Scientist: A histidine sits in a loop of our target, a type II toxin-antitoxin system RelE/ParE family toxin from Alphaproteobacteria. What suits the surface around it?

The target sequence is: MRLRYTRTALRQIEDALSYTAVRSPQGAAGMRERILAAAALVQDHPRAAQANSRPNTRRVALTPYPYVLFYRIAADEVVITRLRHAARRPLSEARRS

The starting nanobody, numbered sequentially along its chain, is: EVKLVESGGGLVQPGGSLRLSCAASGFTVSSVVMAWYRQTPGKQRDLVADILPDGSTGYGDSVKGRFTISRDNTKNTVYLQMNSLKPEDTAVYYCTAINMEKFSEPGGGRSWGQGTQVTVSS

The two are predicted to dock like this:
């Protein structure tokens, strides 16, 4: 309705779900649910995920999945523009000890 | 433990007013998105109003100018003032808390109250 996906975003989502499914079908199903929940959230609360404003682009991390969903607010719609793999987490010392 | 307790619902005549309250515990209402949703039987929950941590507010088109969301940080409570009520405002009203930093946790960082019925009827 007032939520739209770009063609690029749909392709990136499909690719990410396919990659995850090869390794874990259950993980892919959970990730799909997380993407849908994130999309619904930003549709209702488009400015809630913004720490700062940069060229109208905002993002929502999909932790524990290593992906970030990008969107922009345009006129009376929220547009999901990209899904990107999050940067690799740092080396193993990050756990603490 | 996160808890949301709604109150203030009831039966009211068209044109009347109600004030819903949502008392929160287990978190600070100013640290998350607080929102009111409503649901009529057989339909999806609709966003009525929200208030962000920075205090900015938003409203659904059908309630703009009639409903006001507010927050009292000292009482850790969120309110929905509903004026000029219409029969189409009849629904179960839910308070919800959405912690964007916990979106990835079980439950998606979202907590729901049990709902309070608002009935607008002559």
């Amino acid at each position: 309705m007032r939520l739209r996906y770009t063609r690029t975003a749909l392709r990136q989502i499909e690719d990410a779900l396919s990659y995850t499914a090869v390794r874990s079908p259950q993980g892919a199903a959970g990730m799909r649910e997380r993407i849908l929940a994130a999309a619904a959230l930003v549709q209702d609360h488009p400015r809630a995920a913004q720490a700062n404003s940069r060229p109208n682009t905002r993002r929502v991390a999909l932790t524990p999945y290593p992906y970030v969903l990008f969107y922009r607010i345009a006129a009376d719609e929220v547009v999901i523009t990209r899904l990107r793999h999050a940067a690799r987490r740092p080396l193993s010392e990050a756990r603490r000890s | 433990e996160v808890k949301l307790v709604e109150s203030g619902g009831g039966l009211v005549q068209p044109g009347g007013s109600l004030r819903l309250s949502c008392a929160a515990s287990g978190f600070t209402v100013s640290s998350v998105v607080m929102a009111w949703y409503r649901q009529t039987p057989g339909k999806q929950r609709d966003l009525v109003a929200d208030i962000l941590p920075d205090g900015s507010t938003g409203y659904g088109d059908s309630v703009k100018g009639r409903f006001t969301i507010s927050r009292d940080n000292t009482k850790n409570t969120v309110y929905l003032q509903m004026n000029s009520l219409k029969p189409e405002d009849t629904a179960v009203y839910y308070c919800t808390a959405i912690n964007m930093e916990k979106f990835s946790e079980p439950g998606g960082g979202r907590s729901w109250g049990q709902g309070t019925q608002v009935t607008v009827s002559s």

Colleague: Every structure and binding outcome here is computed, and none comes from an assay.

Scientist: If V33Y+L52F goes into the binder's CDR1 and CDR2, is the predicted complex more or less stable?

Colleague: Less stable, so the start remains the working design. Neither version docks reliably, leaving no contacts to explain why.

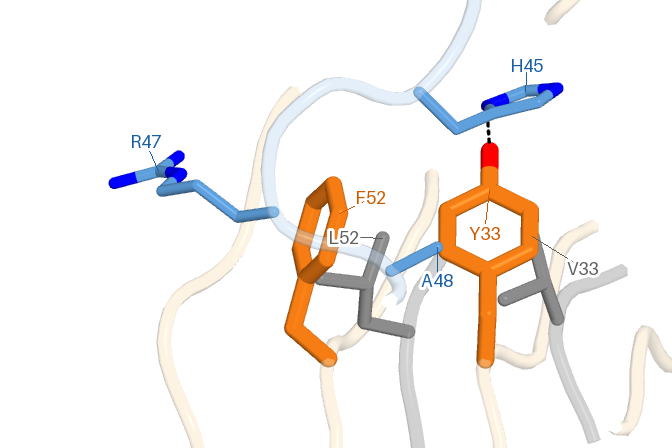
V33Y+L52F, with old side chains gray, new ones orange, and target H45, R47 and A48 blue. Throughout, dashed lines are the polar contacts of just the one model drawn; the text goes by what most predictions agree on, which may be fewer bonds.

Scientist: Does A35H+R110M, in CDR1 and CDR3, strengthen or weaken the modelled complex?

Colleague: It weakens it. Placement is still uncertain, so the cause is unclear.

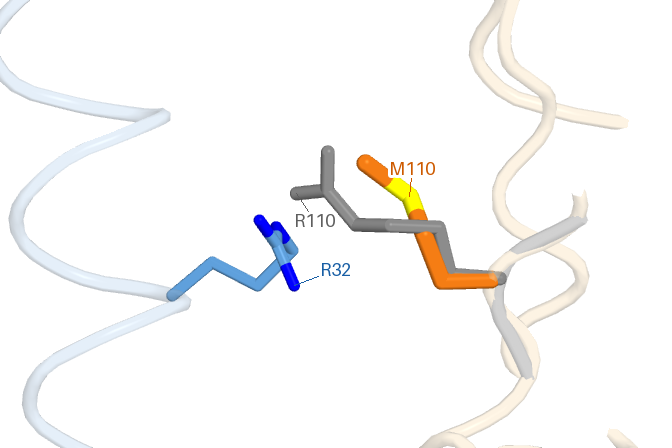
R110M near target R32, with the old binder laid onto the new pose.

Scientist: Is M100F+S104A, in CDR3, likely to make the binder stickier?

Colleague: No, predicted binding is about unchanged, and we keep the start. This candidate does settle into place, with F100 against target L41, H45, A48 and A49, and A104 grazing target R34, T63 and P64.

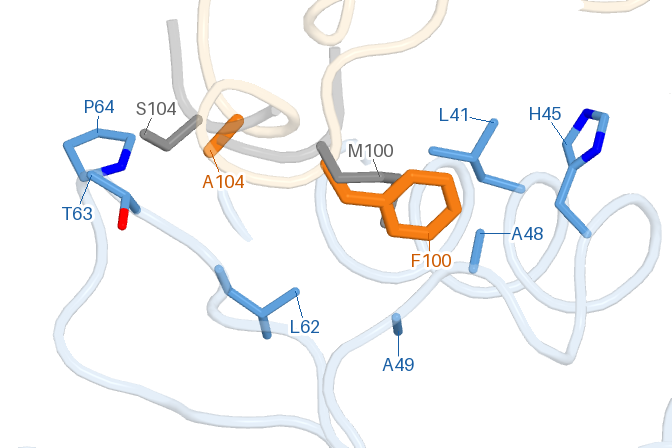
M100F+S104A with target L41, H45, A48, A49, T63 and P64.

Scientist: With F103M+S104G in CDR3, is the predicted complex more or less stable?

Colleague: More stable, and it becomes the working design. M103 rests on the target helix at R34, A38 and L41, while G104 skims target R34, T63 and P64. A flexible hydrophobic residue beside glycine may help the loop fit, though their contributions are inseparable.

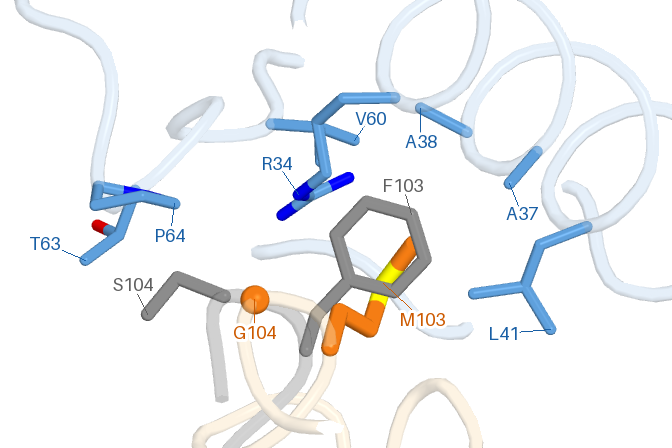
F103M+S104G with target R34, A38, L41, T63 and P64.

Scientist: Binder V33 leans on target H45, and G104 makes only those light contacts. Does V33H+G104H strengthen or weaken the modelled complex?

Colleague: It weakens it greatly, and no reliable placement remains. Either histidine may be too bulky or polar for its spot.

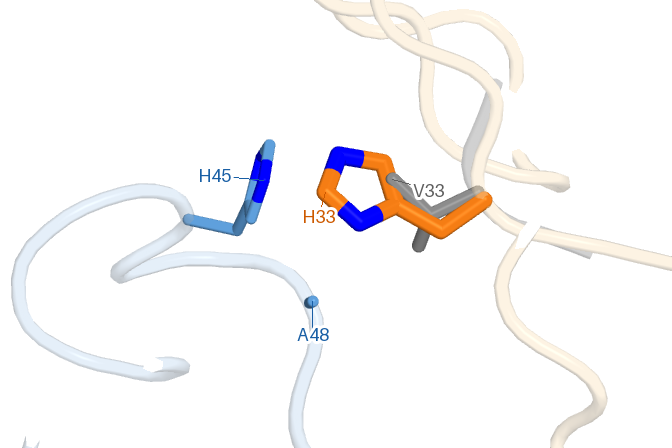
V33H laid onto the earlier pose, beside target H45 and A48.

Scientist: D50, in the binder's CDR2, touches and hydrogen-bonds to target H45, while M103 covers the helix. Is D50R+M103D likely to make the binder stickier?

Colleague: No, it is predicted to be far less sticky, with no dependable pose. Arginine removes a hydrogen-bond acceptor, and aspartate brings charge to a largely nonpolar patch. Either could be costly.

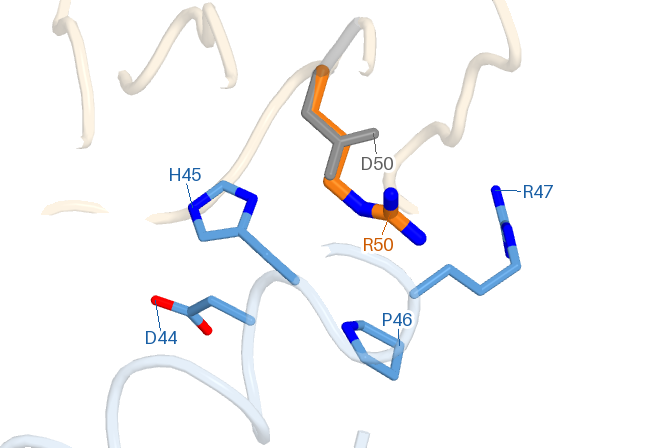
D50R laid onto the earlier pose, beside target D44, H45, P46 and R47.

Scientist: Binder L52 lies against target R47 and A48. With L52Y, is the computed complex more or less stable?

Colleague: More stable, so L52Y is carried forward. Y52 contacts target H45 and R47 and hydrogen-bonds to the R47 backbone, suggesting that both ring and hydroxyl help. Elsewhere, binder S56 gains a hydrogen bond to R47, and binder M100 and R110 reach target V60 and L41 respectively, although framework Y37 loses its packing against target D44.

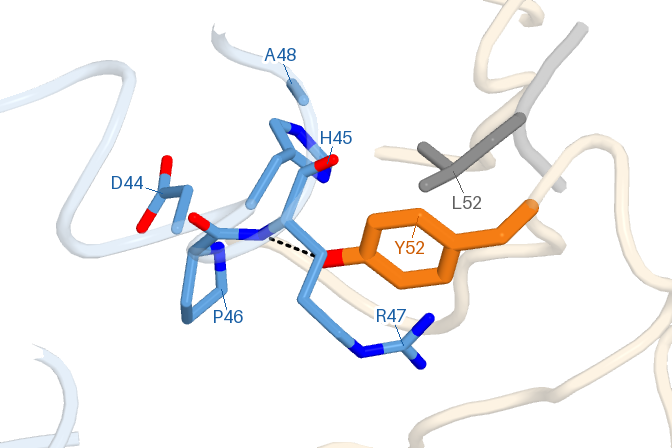
L52Y with target H45, R47 and A48.

Scientist: Y52F+S56R changes both residues that hydrogen-bond to target R47. Does it strengthen or weaken the predicted complex?

Colleague: It weakens it sharply, and docking becomes uncertain. Phenylalanine lacks the hydroxyl, and the new arginine may repel R47.

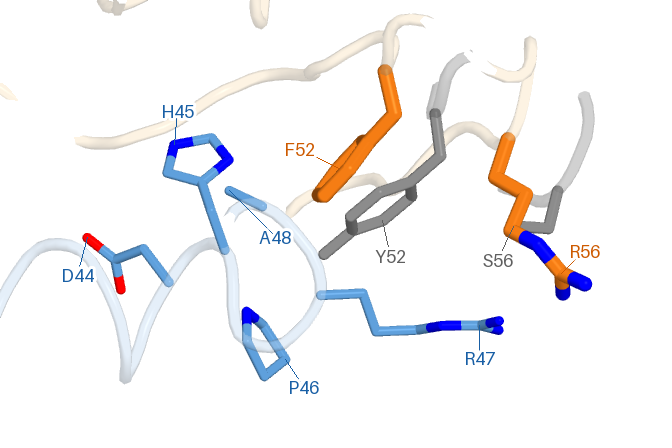
Y52F+S56R with target H45, R47 and A48.

Scientist: Y52N+G104L replaces the ring on target H45 and R47, and the glycine brushing target R34 and T63. Is the binder likely to be stickier?

Colleague: No, far less sticky in the prediction, without a settled pose. Asparagine probably cannot match tyrosine's reach, and leucine may crowd CDR3.

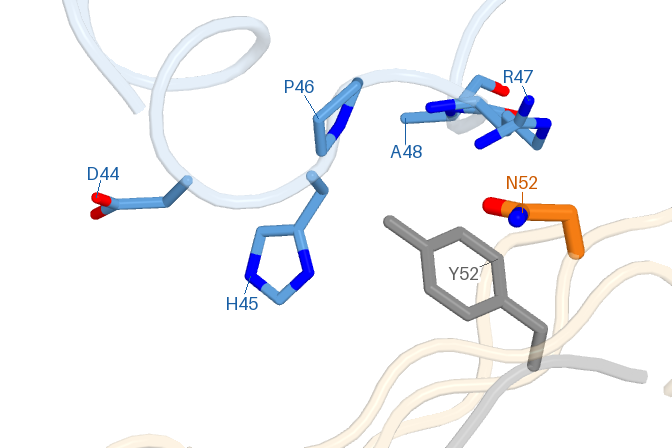
Y52N with target H45, R47 and A48.

Scientist: G109, in CDR3, just grazes target L41. If G109Y goes in, is the modelled complex more or less stable?

Colleague: Less stable. Y109 packs against L41, but binder R110 loses both its own L41 contact and its salt bridge to target D44. The ring seems to gain its place at its neighbour's expense.

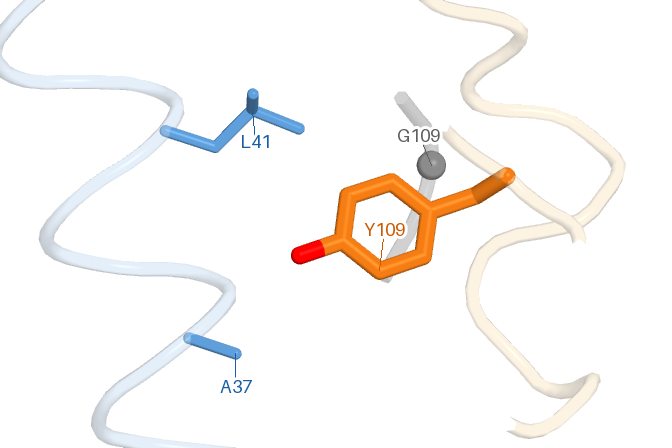
G109Y with target A37 and L41.

Scientist: S56, in CDR2, hydrogen-bonds to target R47. Does S56E strengthen or weaken the predicted complex?

Colleague: It weakens it, even though E56 lies against R47 and forms a salt bridge with it. The contacts don't explain this. Stripping water from the new charge might cost more than the pairing returns.

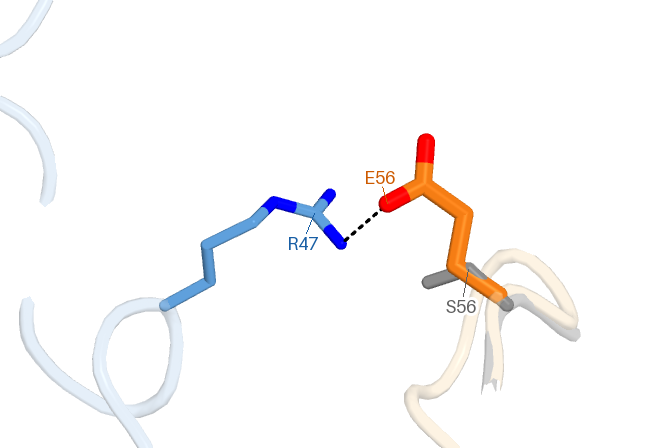
S56E with target R47.

Scientist: Binder M103 covers target R34, A38 and L41, while G104 skims target R34 and T63. Is M103Y+G104D likely to make the binder stickier?

Colleague: No, it is expected to be less sticky. Yet Y103 keeps those partners, reaches target V60, and adds hydrogen bonds to R34 and the A38 backbone. D104 meets T63 and forms a salt bridge with target R95. Losing glycine's flexibility may outweigh these gains, but the contacts show no cause.

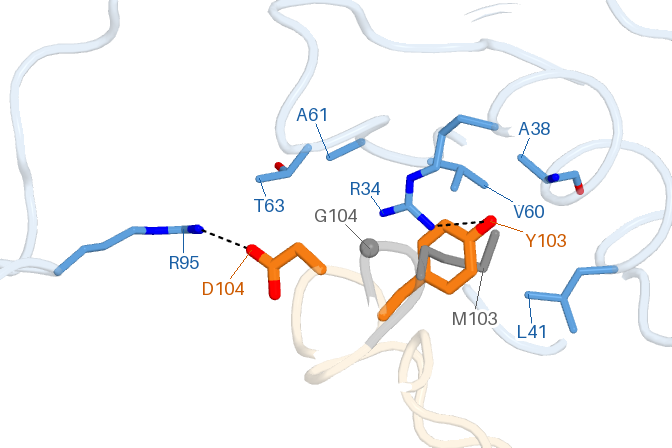
M103Y+G104D with target R34, A38, L41, V60, T63 and R95.

Scientist: D54, in CDR2, forms a salt bridge with target R47. Binder R110 forms one with target D44 and touches L41. With D54V+R110M, is the computed complex more or less stable?

Colleague: Much less stable. V54 makes no lasting contact, and M110 keeps only L41. Losing both charge pairs is a plausible cause, though their shares are unknown.

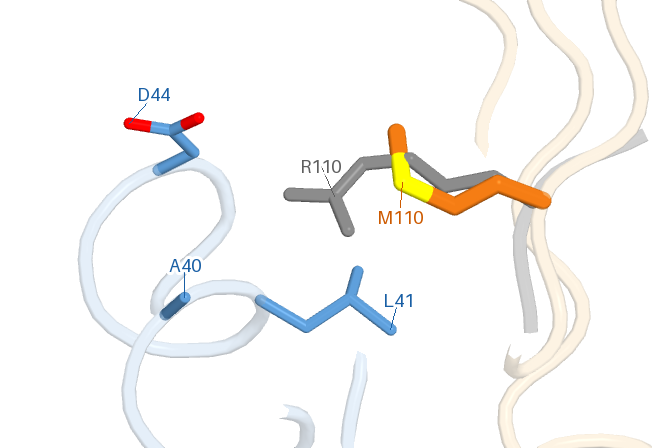
R110M with target A40, L41 and D44.

Scientist: Binder D50 and Y52 both touch target H45 and hydrogen-bond to its loop. Does D50L+Y52D strengthen or weaken the modelled complex?

Colleague: It weakens it severely, leaving no trustworthy pose. Leucine's side chain cannot hydrogen-bond, and aspartate lacks tyrosine's broad face, so the hold on that loop probably fails.

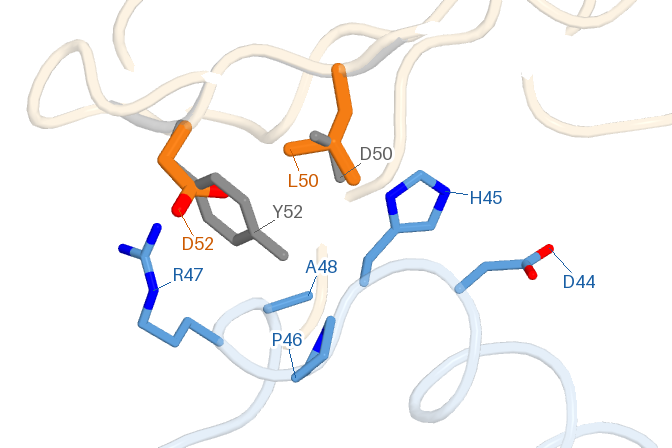
D50L+Y52D laid onto the earlier pose, beside target D44, H45 and R47.

Scientist: D54E+G109H alters the aspartate paired with target R47 and the glycine grazing target L41. Is the binder likely to be stickier?

Colleague: No, predicted binding is far weaker. E54 only brushes R47, H109 hardly meets L41, and binder R110 loses its L41 contact and its bridge to target D44. The longer acid may fit poorly, and bulk at 109 again seems to disturb its neighbour.

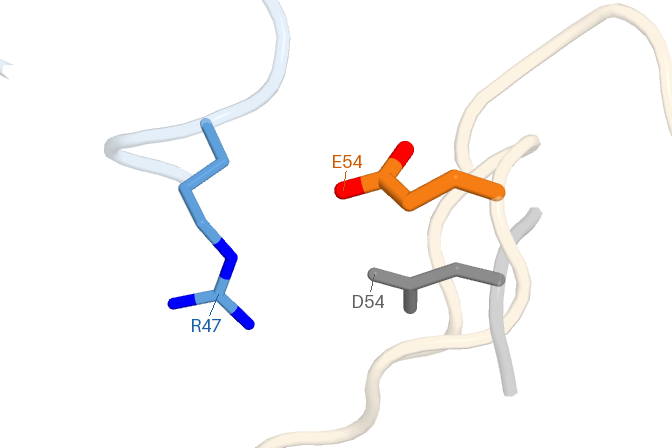
D54E with target R47.

Scientist: The working design still has M103 on target R34, A38 and L41, and R110 on target L41 and D44. With M103W+R110Y, is the predicted complex more or less stable?

Colleague: More stable, and both mutations are kept. W103 spreads over target R34, A37, A38, L41 and V60. Its backbone hydrogen-bonds to R34, and it also bonds to the backbone of target A61. Y110 keeps L41 without the salt bridge. Binder I98 loses target L41, and binder M100 loses target A49 and V60. Broad aromatic packing plausibly outweighs these losses, but neither mutation can take sole credit.

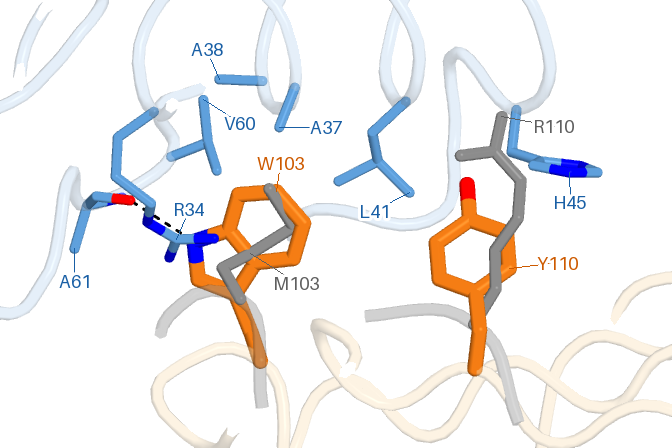
M103W+R110Y with target R34, A37, A38, L41, V60 and A61.

Scientist: W103L+G104S replaces that tryptophan and the glycine skimming target R34 and T63. Does it strengthen or weaken the modelled complex?

Colleague: It weakens it. L103 reaches only target R34 and A38, and S104 makes just glancing contacts. Binder I98 and M100 regain their lost partners, apparently too little to replace the large ring.

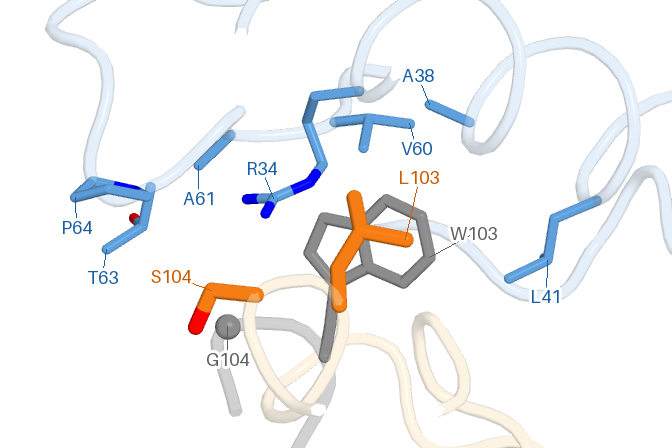
W103L+G104S with target R34, A38, L41, V60, A61 and T63.

Scientist: Which candidate ranks highest overall?

Colleague: The one carrying L52Y+F103W+S104G+R110Y relative to the start. Its predicted binding is far better, and its interface is confidently modelled.

Its sequence is: EVKLVESGGGLVQPGGSLRLSCAASGFTVSSVVMAWYRQTPGKQRDLVADIYPDGSTGYGDSVKGRFTISRDNTKNTVYLQMNSLKPEDTAVYYCTAINMEKWGEPGGGYSWGQGTQVTVSS

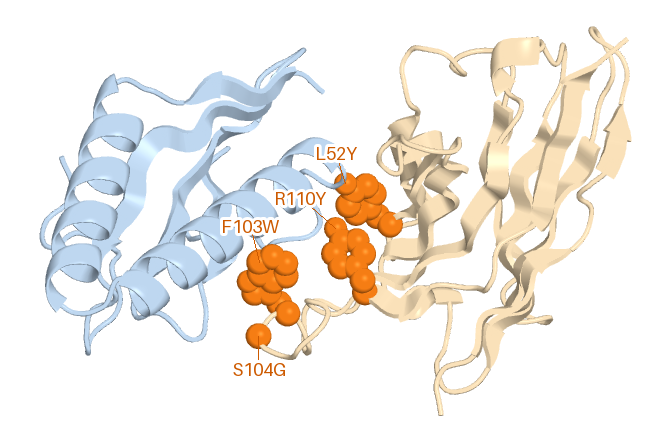
The whole final complex, with the target pale blue, the binder pale orange, and side chains that differ from the start as orange spheres.

Scientist: What does this target want from a binder?

Colleague: The predictions favor surrounding target H45. Binder V33, L47 and I98 supply nonpolar packing, while Y37 and D50 supply hydrogen bonds. Tyrosine at binder 52 adds a ring and a bond to the backbone of target R47, with a small polar serine at 56 also engaging that arginine.

Around target L41, they favor large hydrophobic binder residues: methionine at 100, and tryptophan at 103 together with tyrosine at 110. Glycine is favored at 104 and 109. Aspartate at 54 looks worth keeping, although it changes only alongside other mutations and its salt bridge is not among the final contacts.

They disfavor bulk at binder 109 and glutamate at 56. Paired mutations also caution against large residues at 33 or 104, aspartate at 103, and giving up the hydrogen bonds at 50 and 52. An added contact or salt bridge does not by itself mean better predicted binding.